Designing a minibinder against a bacterial UBP-type domain-containing protein

Target sequence: MSSCEHIERVAKADRKPVQPSGPGCKECLEMGSTWVHLRLCLECGHVGCCDHSPNRHATAHFRQTGHPVIKSYEPGETWAWCYVDQVAARSIPALPDETPTQHYTPP

Starting binder: DIEDLKIMVDQSLNINIVKNVAKKLGLKTYEEFFSNPKILIKSAILIKEELKKAIKEDKNLSPEEKKQYQKAVDRLEEILKEILQ

Folding the sequences together gives this model.
């Protein structure tokens, strides 16, 4: 696997935790839309919807902010993704408030 | 490895790509893309082709988006080589 400095930074157990913006996609909750899966920005805590979702707010957040790394914000998933390098890490340390307790969008 | 491929496919499937790939594979749900290794590998190959097509033909992609799509294509090719060895 190719190395990625963005992923390496967030793979360290001593990184500062982010505060998730809320229990679902921030923009979808505000506009009354739905999502399929959630992503957590490891730079600022933005919770946004994935690219399979109608609105793709997590990718829009990357394009707007340049924040490179998300983690999956789905229960039981520990992987991270770097938008800049298009590379995954299968597991990163779980930090307080980064483990989701919210439900998926309704079926 | 298969687990890395699952993450790549999940992050590479946007709503338009998923419609095209599901139609070609006869899949009805998003979860079916991940249901067994043969389907996942076929999905990854088709996603790669959809990304290549978009780079060539989609007039709405910015130069930066084209670079990101090309990186995704390259990563998919690397992982597929590892799995098929």
């Amino acid at each position: 696997m190719s190395s990625c400095e963005h992923i390496e930074r967030v793979a360290k157990a001593d990184r500062k935790p982010v505060q998730p913006s809320g229990p679902g996609c921030k923009e979808c909750l505000e506009m009354g839309s739905t999502w399929v899966h959630l992503r957590l920005c490891l730079e600022c805590g933005h919770v946004g919807c994935c690219d399979h979702s109608p609105n793709r707010h997590a990718t829009a957040h990357f394009r707007q902010t340049g924040h490179p790394v998300i983690k999956s914000y789905e229960p039981g998933e520990t992987w991270a993704w770097c938008y800049v390098d298009q590379v995954a890490a299968r597991s990163i340390p779980a930090l307080p408030d980064e483990t989701p307790t919210q439900h998926y969008t309704p079926p | 490895d298969i687990e890395d491929l699952k993450i790549m496919v999940d992050q590479s499937l946007n709503i338009n790509i998923v419609k095209n790939v599901a139609k070609k594979l006869g899949l009805k749900t998003y979860e079916e893309f991940f249901s067994n290794p043969k389907i996942l590998i076929k999905s990854a190959i088709l996603i790669k082709e959809e990304l290549k097509k978009a780079i060539k033909e989609d007039k709405n992609l910015s130069p930066e988006e084209k670079k990101q799509y090309q990186k995704a294509v390259d990563r998919l090719e690397e992982i597929l080589k590892e799995i098929l060895q």

The binder's first helix lies against Trp79 and Trp81 of the target, a UBP-type domain-containing protein, with the target's Arg39 and Arg90 providing polar partners. The binder's following loop and second and third helices meet target loops bearing His37, Asp51, His52 and Arg56, while its fifth helix reaches Arg63 and Gln86. All structures and outcomes here are computed predictions, plausible but untested by experiment. Each round alters the best design so far, called the parent.

What happens with Q11D, when the binder's Gln11 hydrogen-bonds to target Arg39 and rests against Trp79 and Trp81? The substitution is predicted to be strongly deleterious, and no reliable binding pose emerges. Although aspartate could attract arginine, it is probably too short to preserve glutamine's contacts, and its charge would be costly to bury beside tryptophans.

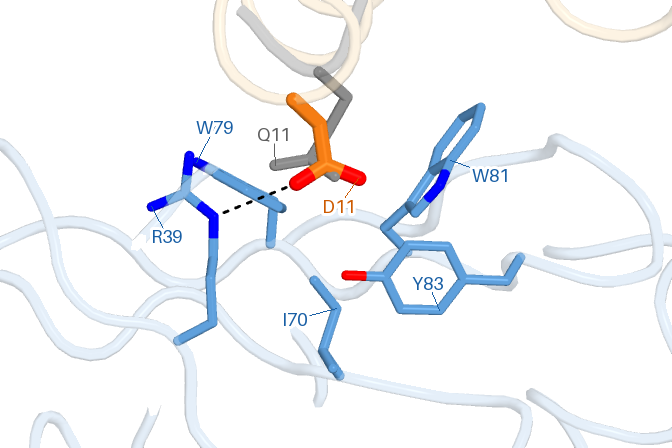
Q11D near target Arg39, Trp79 and Trp81, with the old side chain gray, the new one orange and target residues blue. Dashes in these pictures mark polar contacts in a single prediction; some don't hold up in repeat predictions, and the text doesn't count them.

How do L13F and Q68R fare together? The binder's loop residue Leu13 shares a backbone hydrogen bond with target His52, while Gln68 in helix 5 grazes Phe62, Tyr83 and Gln86. The pair is predicted to be neutral and is not kept. Arg68 settles against Phe62 and Gln86, but the backbone bonds at binder positions 13 and 15 disappear, along with Asn14's packing. Gains and losses may cancel.

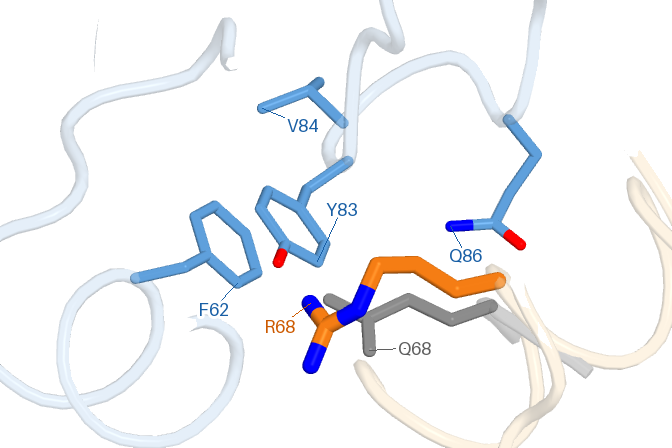
Q68R beside target Phe62, Tyr83 and Gln86.

What does E65Q do, given that Glu65 in the binder's fifth helix forms a salt bridge with target Arg63? It scores level with the parent, which stays. Gln65 still lies against Arg63, and binder Gln68 gains contact with Gln86, so this salt bridge seems dispensable.

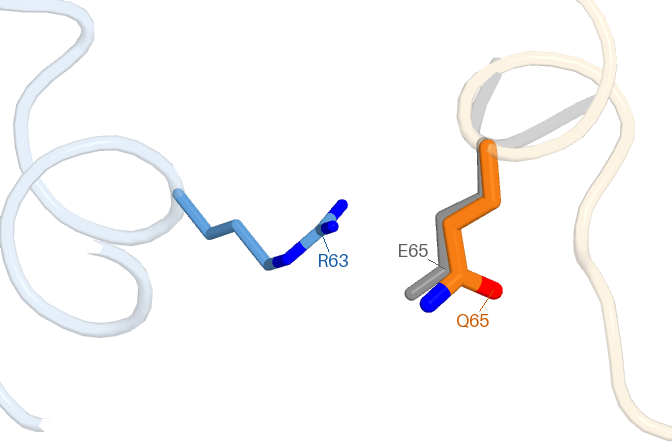
E65Q next to target Arg63.

Met8 in the binder's first helix rests on target Trp81, so what follows from M8W? The variant scores below the parent and cannot be placed with confidence. A rigid indole may not fit where flexible methionine does.

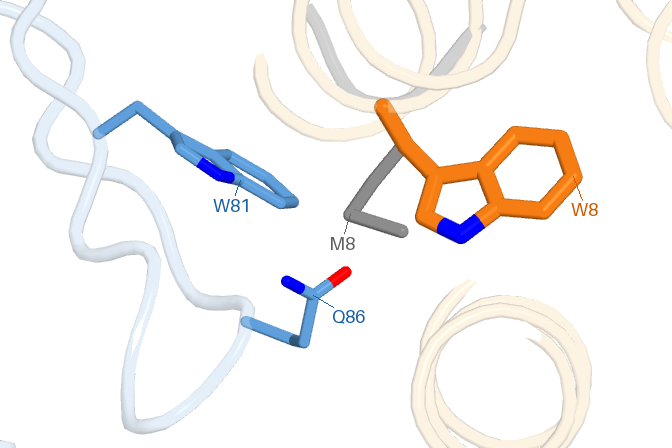
M8W with target Trp81 and Gln86.

How does N14S affect the binder's loop, where Asn14 leans on target Asp51 and Arg56? The prediction is neutral, and Asn14 stays. The smaller serine only brushes those residues, and Ile15 loses its backbone bond to Asp51. Binder Asp10 also no longer sits near the like-charged target Glu77, which may compensate.

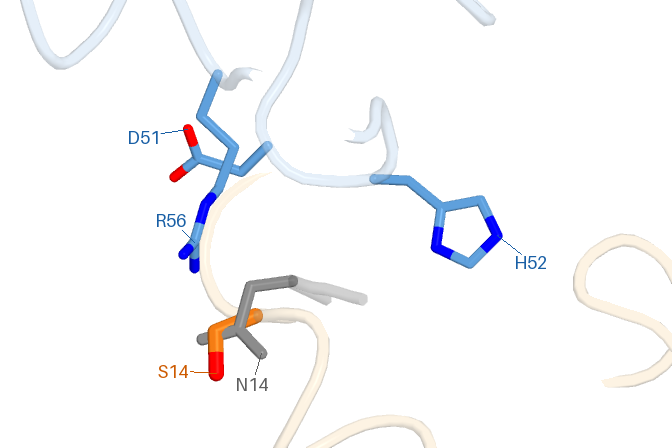
N14S among target Asp51, His52 and Arg56.

What about I15A, where Ile15 of the binder's second helix shares a backbone hydrogen bond with target Asp51? This scores about the same as the parent and is set aside. Ala15 skims Asp51 and Arg56 without that bond, while binder Gln68 gains contact with Gln86. Isoleucine's bulk apparently adds little.

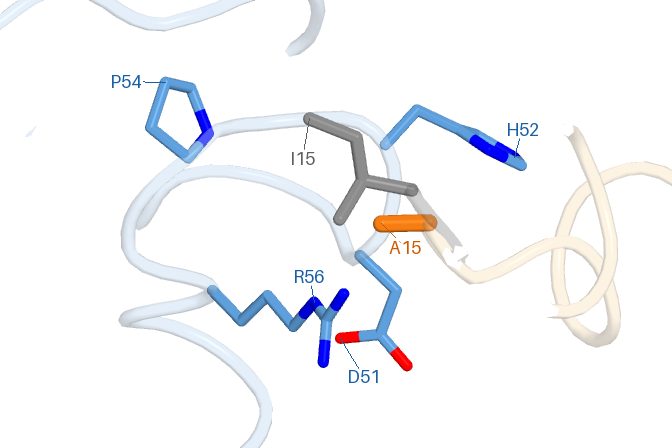
I15A near target Asp51, His52, Pro54 and Arg56.

What comes of combining Q11S and Y30A? The binder's Gln11 engages target Arg39 and both tryptophans, and Tyr30 in helix 3 lies against His37 and His52. The design falls far below the parent, with no dependable pose. Both substitutions remove contacting atoms, so either or both could be responsible.

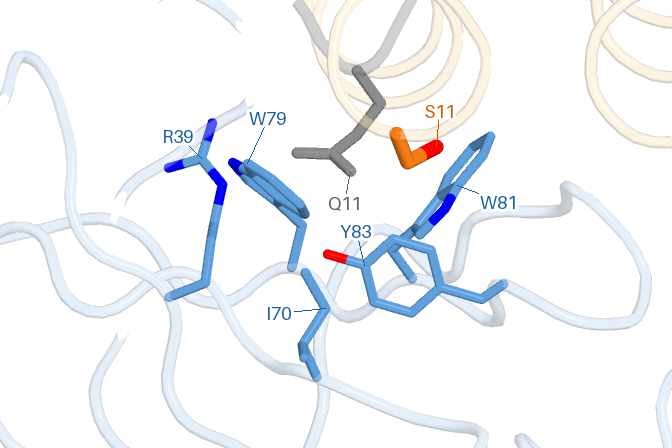
Q11S laid onto the parent's pose, with target Arg39, Trp79 and Trp81.

Val18 in the binder's second helix touches target His52; how does V18R compare? It is predicted to be neutral and is not adopted. Arg18 keeps the contact and adds a hydrogen bond to His52, a gain perhaps offset by the cost of ordering a long, charged side chain.

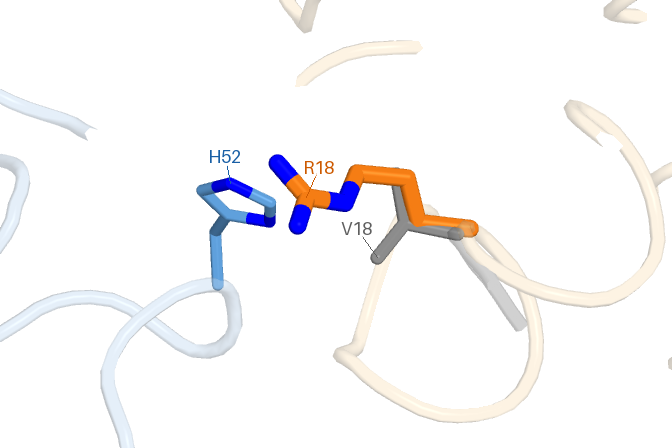
V18R beside target His52.

What results from Q11P with E65F, replacing the binder's glutamine at target Arg39, Trp79 and Trp81 and its glutamate at Arg63? A strongly deleterious effect is predicted, and the binder's placement becomes uncertain. Proline lacks glutamine's side-chain amide and tends to break helices, making it the likelier cause, though Phe65 is not tested alone.

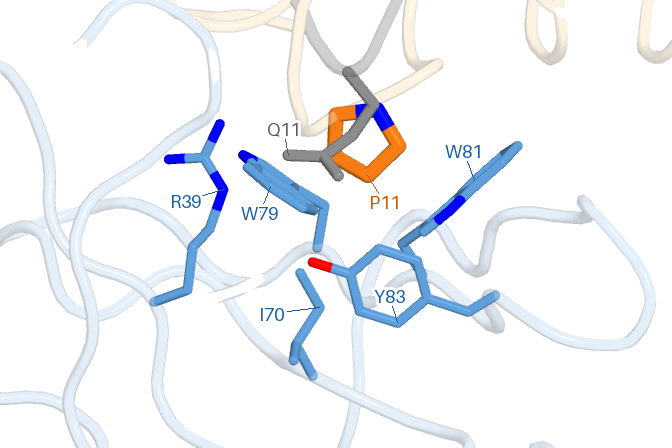
Q11P facing target Arg39, Trp79 and Trp81.

How does Q11D behave alongside L13Y, which alters the binder residue whose backbone bonds to target His52? The pair scores far below the parent and yields no trustworthy pose. Q11D does this alone, so the round says little about tyrosine except that it offers no rescue.

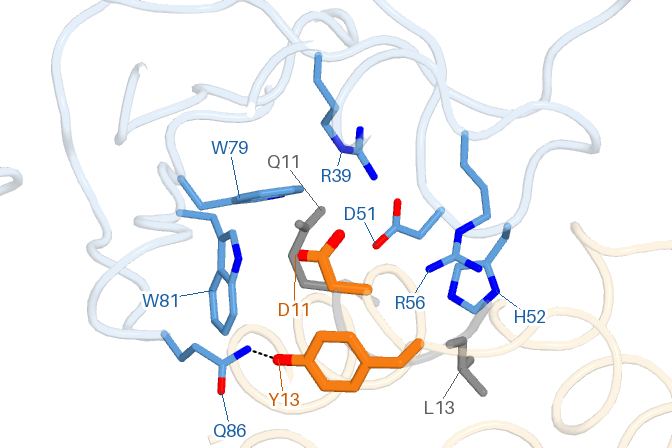
Q11D and L13Y with target Arg39, Asp51, His52, Trp79 and Trp81.

What does V18S do at the binder valine that rests on target His52? It is predicted to be beneficial, and the variant becomes the parent. Ser18 hydrogen-bonds to His52, binder Arg75 gains a bond to the backbone of Asp85, and binder Asp10 is no longer close to Glu77. Arginine also bonds to His52 from this position, so serine's advantage may lie in doing so compactly and without charge.

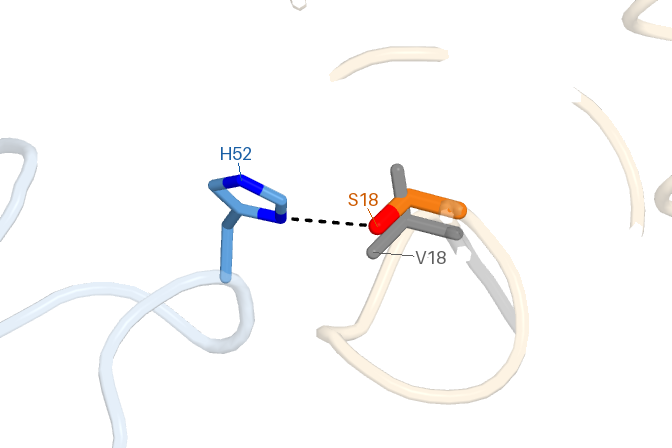
V18S next to target His52.

The binder's Leu13 now only grazes target Asp51 and His52, so what is expected of L13G? It scores far below the parent, with no convincing pose. Such faint contacts do not explain the drop; glycine may make the loop too flexible in this sequence.

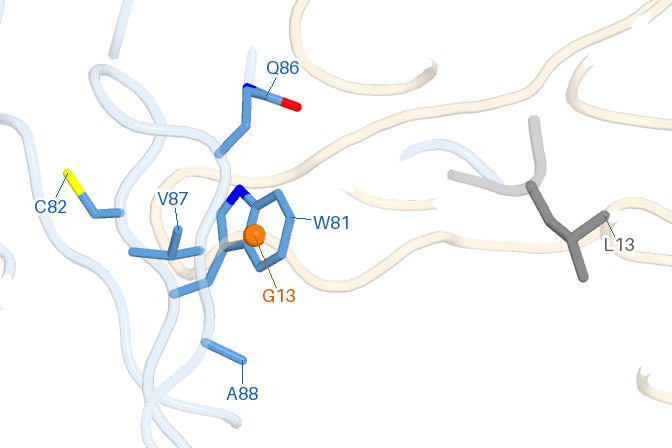
L13G laid onto the parent's pose, with target Trp81, Gln86 and Ala88.

What happens with N14K and S18T, when the binder's Asn14 contacts target Asp51 and Arg56 and its Ser18 bonds to His52? Together they are predicted to be strongly deleterious, leaving the complex ill-defined. Lysine might be repelled by Arg56, or threonine's methyl group might crowd His52, but the effects cannot be separated.

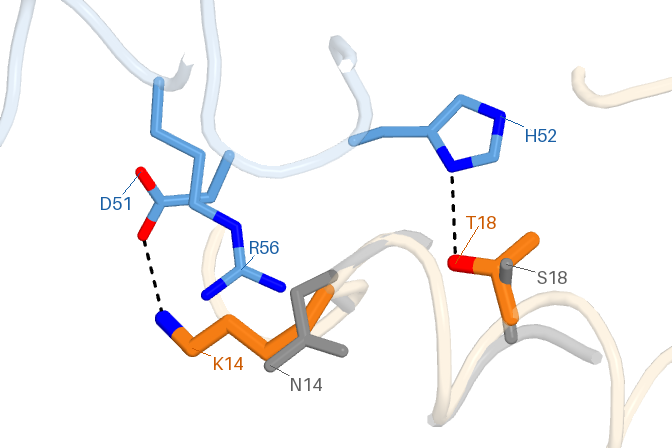
N14K and S18T near target Asp51, His52 and Arg56.

How does this parent respond to Q11D with E65W, at the binder positions that started out facing target Arg39 and Arg63, respectively? The variant lands far below it, without a reliable pose. Losing Gln11 is probably enough to account for this, which leaves the effect of Trp65 unknown.

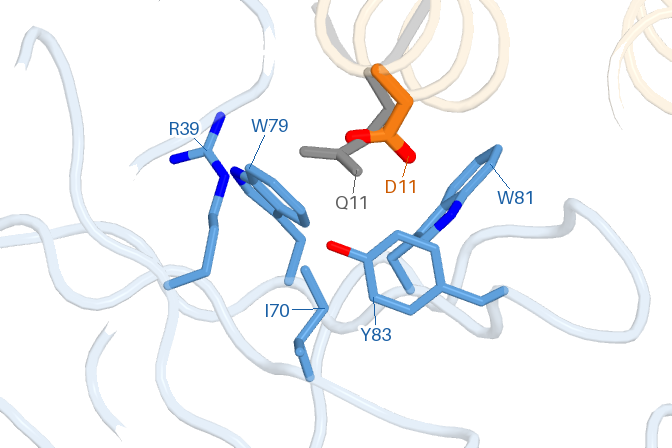
Q11D overlaid on the parent's pose, with target Arg39, Trp79 and Trp81.

What follows from D4K and N36S? Asp4 in the binder's first helix forms a salt bridge with target Arg90, whereas its loop residue Asn36 has no lasting target contact. The pair scores above the parent and is carried forward. Lys4 lies against Arg90 with no salt bridge, and Ser36 also makes no steady contact. The contacts do not explain the gain, and neither substitution can be credited alone.

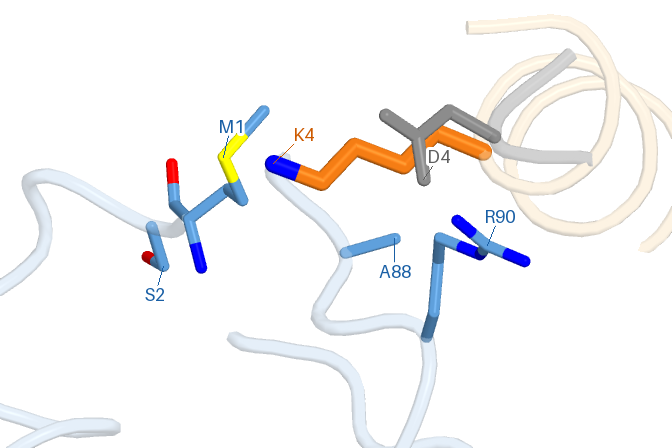
D4K with target Ala88 and Arg90.

What do L13G and I15N do together, when the binder's Leu13 and Ile15 both only brush target Asp51 and His52, and Ile15 also Arg56? They are predicted to be strongly beneficial, giving a new parent. Gly13 remains peripheral, but Asn15 hydrogen-bonds to the backbone of His52 and nestles against Ser53 and Pro54.

Helix 1 adjusts too: the binder's Val9 backbone bonds to His52, Asp10 bonds to His37, and Ile7 leaves Ala88 for Arg90, which Glu3 and Lys4 release. Since L13G alone is deleterious in an earlier parent, Asn15 may supply an anchor that makes a flexible loop tolerable or even useful.

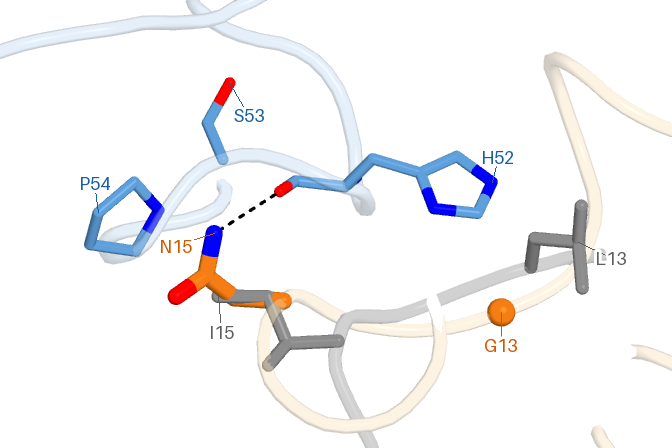
I15N and L13G beside target His52, Ser53 and Pro54.

How do N15I and S18T fare, with the binder's Asn15 engaging target His52, Ser53 and Pro54, and its Ser18 now resting against His52? The variant scores far below the parent, has no credible pose and is discarded. Isoleucine cannot make a side-chain hydrogen bond, which fits an anchoring role for Asn15. However, both designs containing Thr18 fare badly, so it may share the blame.

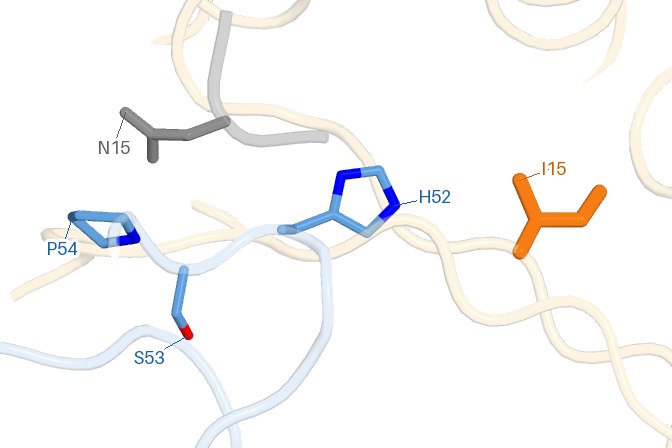
N15I laid onto the parent's pose, with target His52, Ser53 and Pro54.

The best design carries D4K, L13G, I15N, V18S and N36S. It scores far above the start and has a confidently predicted interface.

Final binder: DIEKLKIMVDQSGNNNISKNVAKKLGLKTYEEFFSSPKILIKSAILIKEELKKAIKEDKNLSPEEKKQYQKAVDRLEEILKEILQ

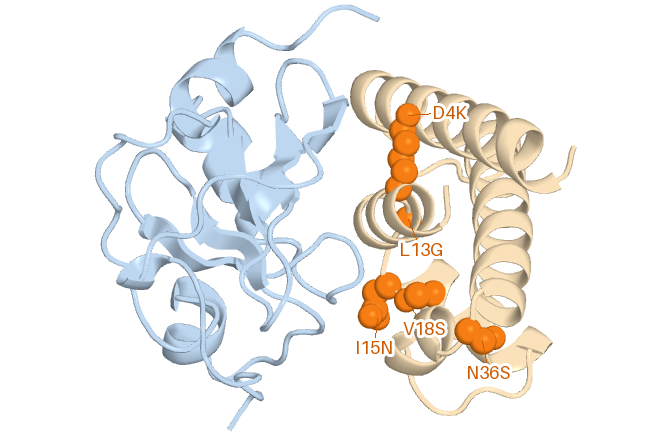
The final complex, with the target pale blue, the binder pale orange and side chains that differ from the start as orange spheres.

The predictions favor a binder that holds two neighboring parts of this target. On the target's strands, they favor aliphatic side chains, Ile7 and Met8, against Trp79 and Trp81, and a neutral Gln11 that touches both rings while bonding to Arg39. Binder Asp10 and Asp1 add salt bridges to Arg39 and Arg90, respectively. At the target's His52 loop, they favor compact polar side chains: Ser18, and Asn15 in combination with Gly13. The binder's aromatic Tyr30 covers Val36, His37 and His52, and its Glu31 bonds to His37.

The starting salt bridges from binder positions 4 and 65 appear dispensable. The predictions disfavor shortening or charging the side chain at position 11, placing tryptophan at 8, and introducing glycine at 13 while isoleucine occupies 15. Proline at 11, lysine at 14 and threonine at 18 are also suspect, although each appears only alongside another substitution.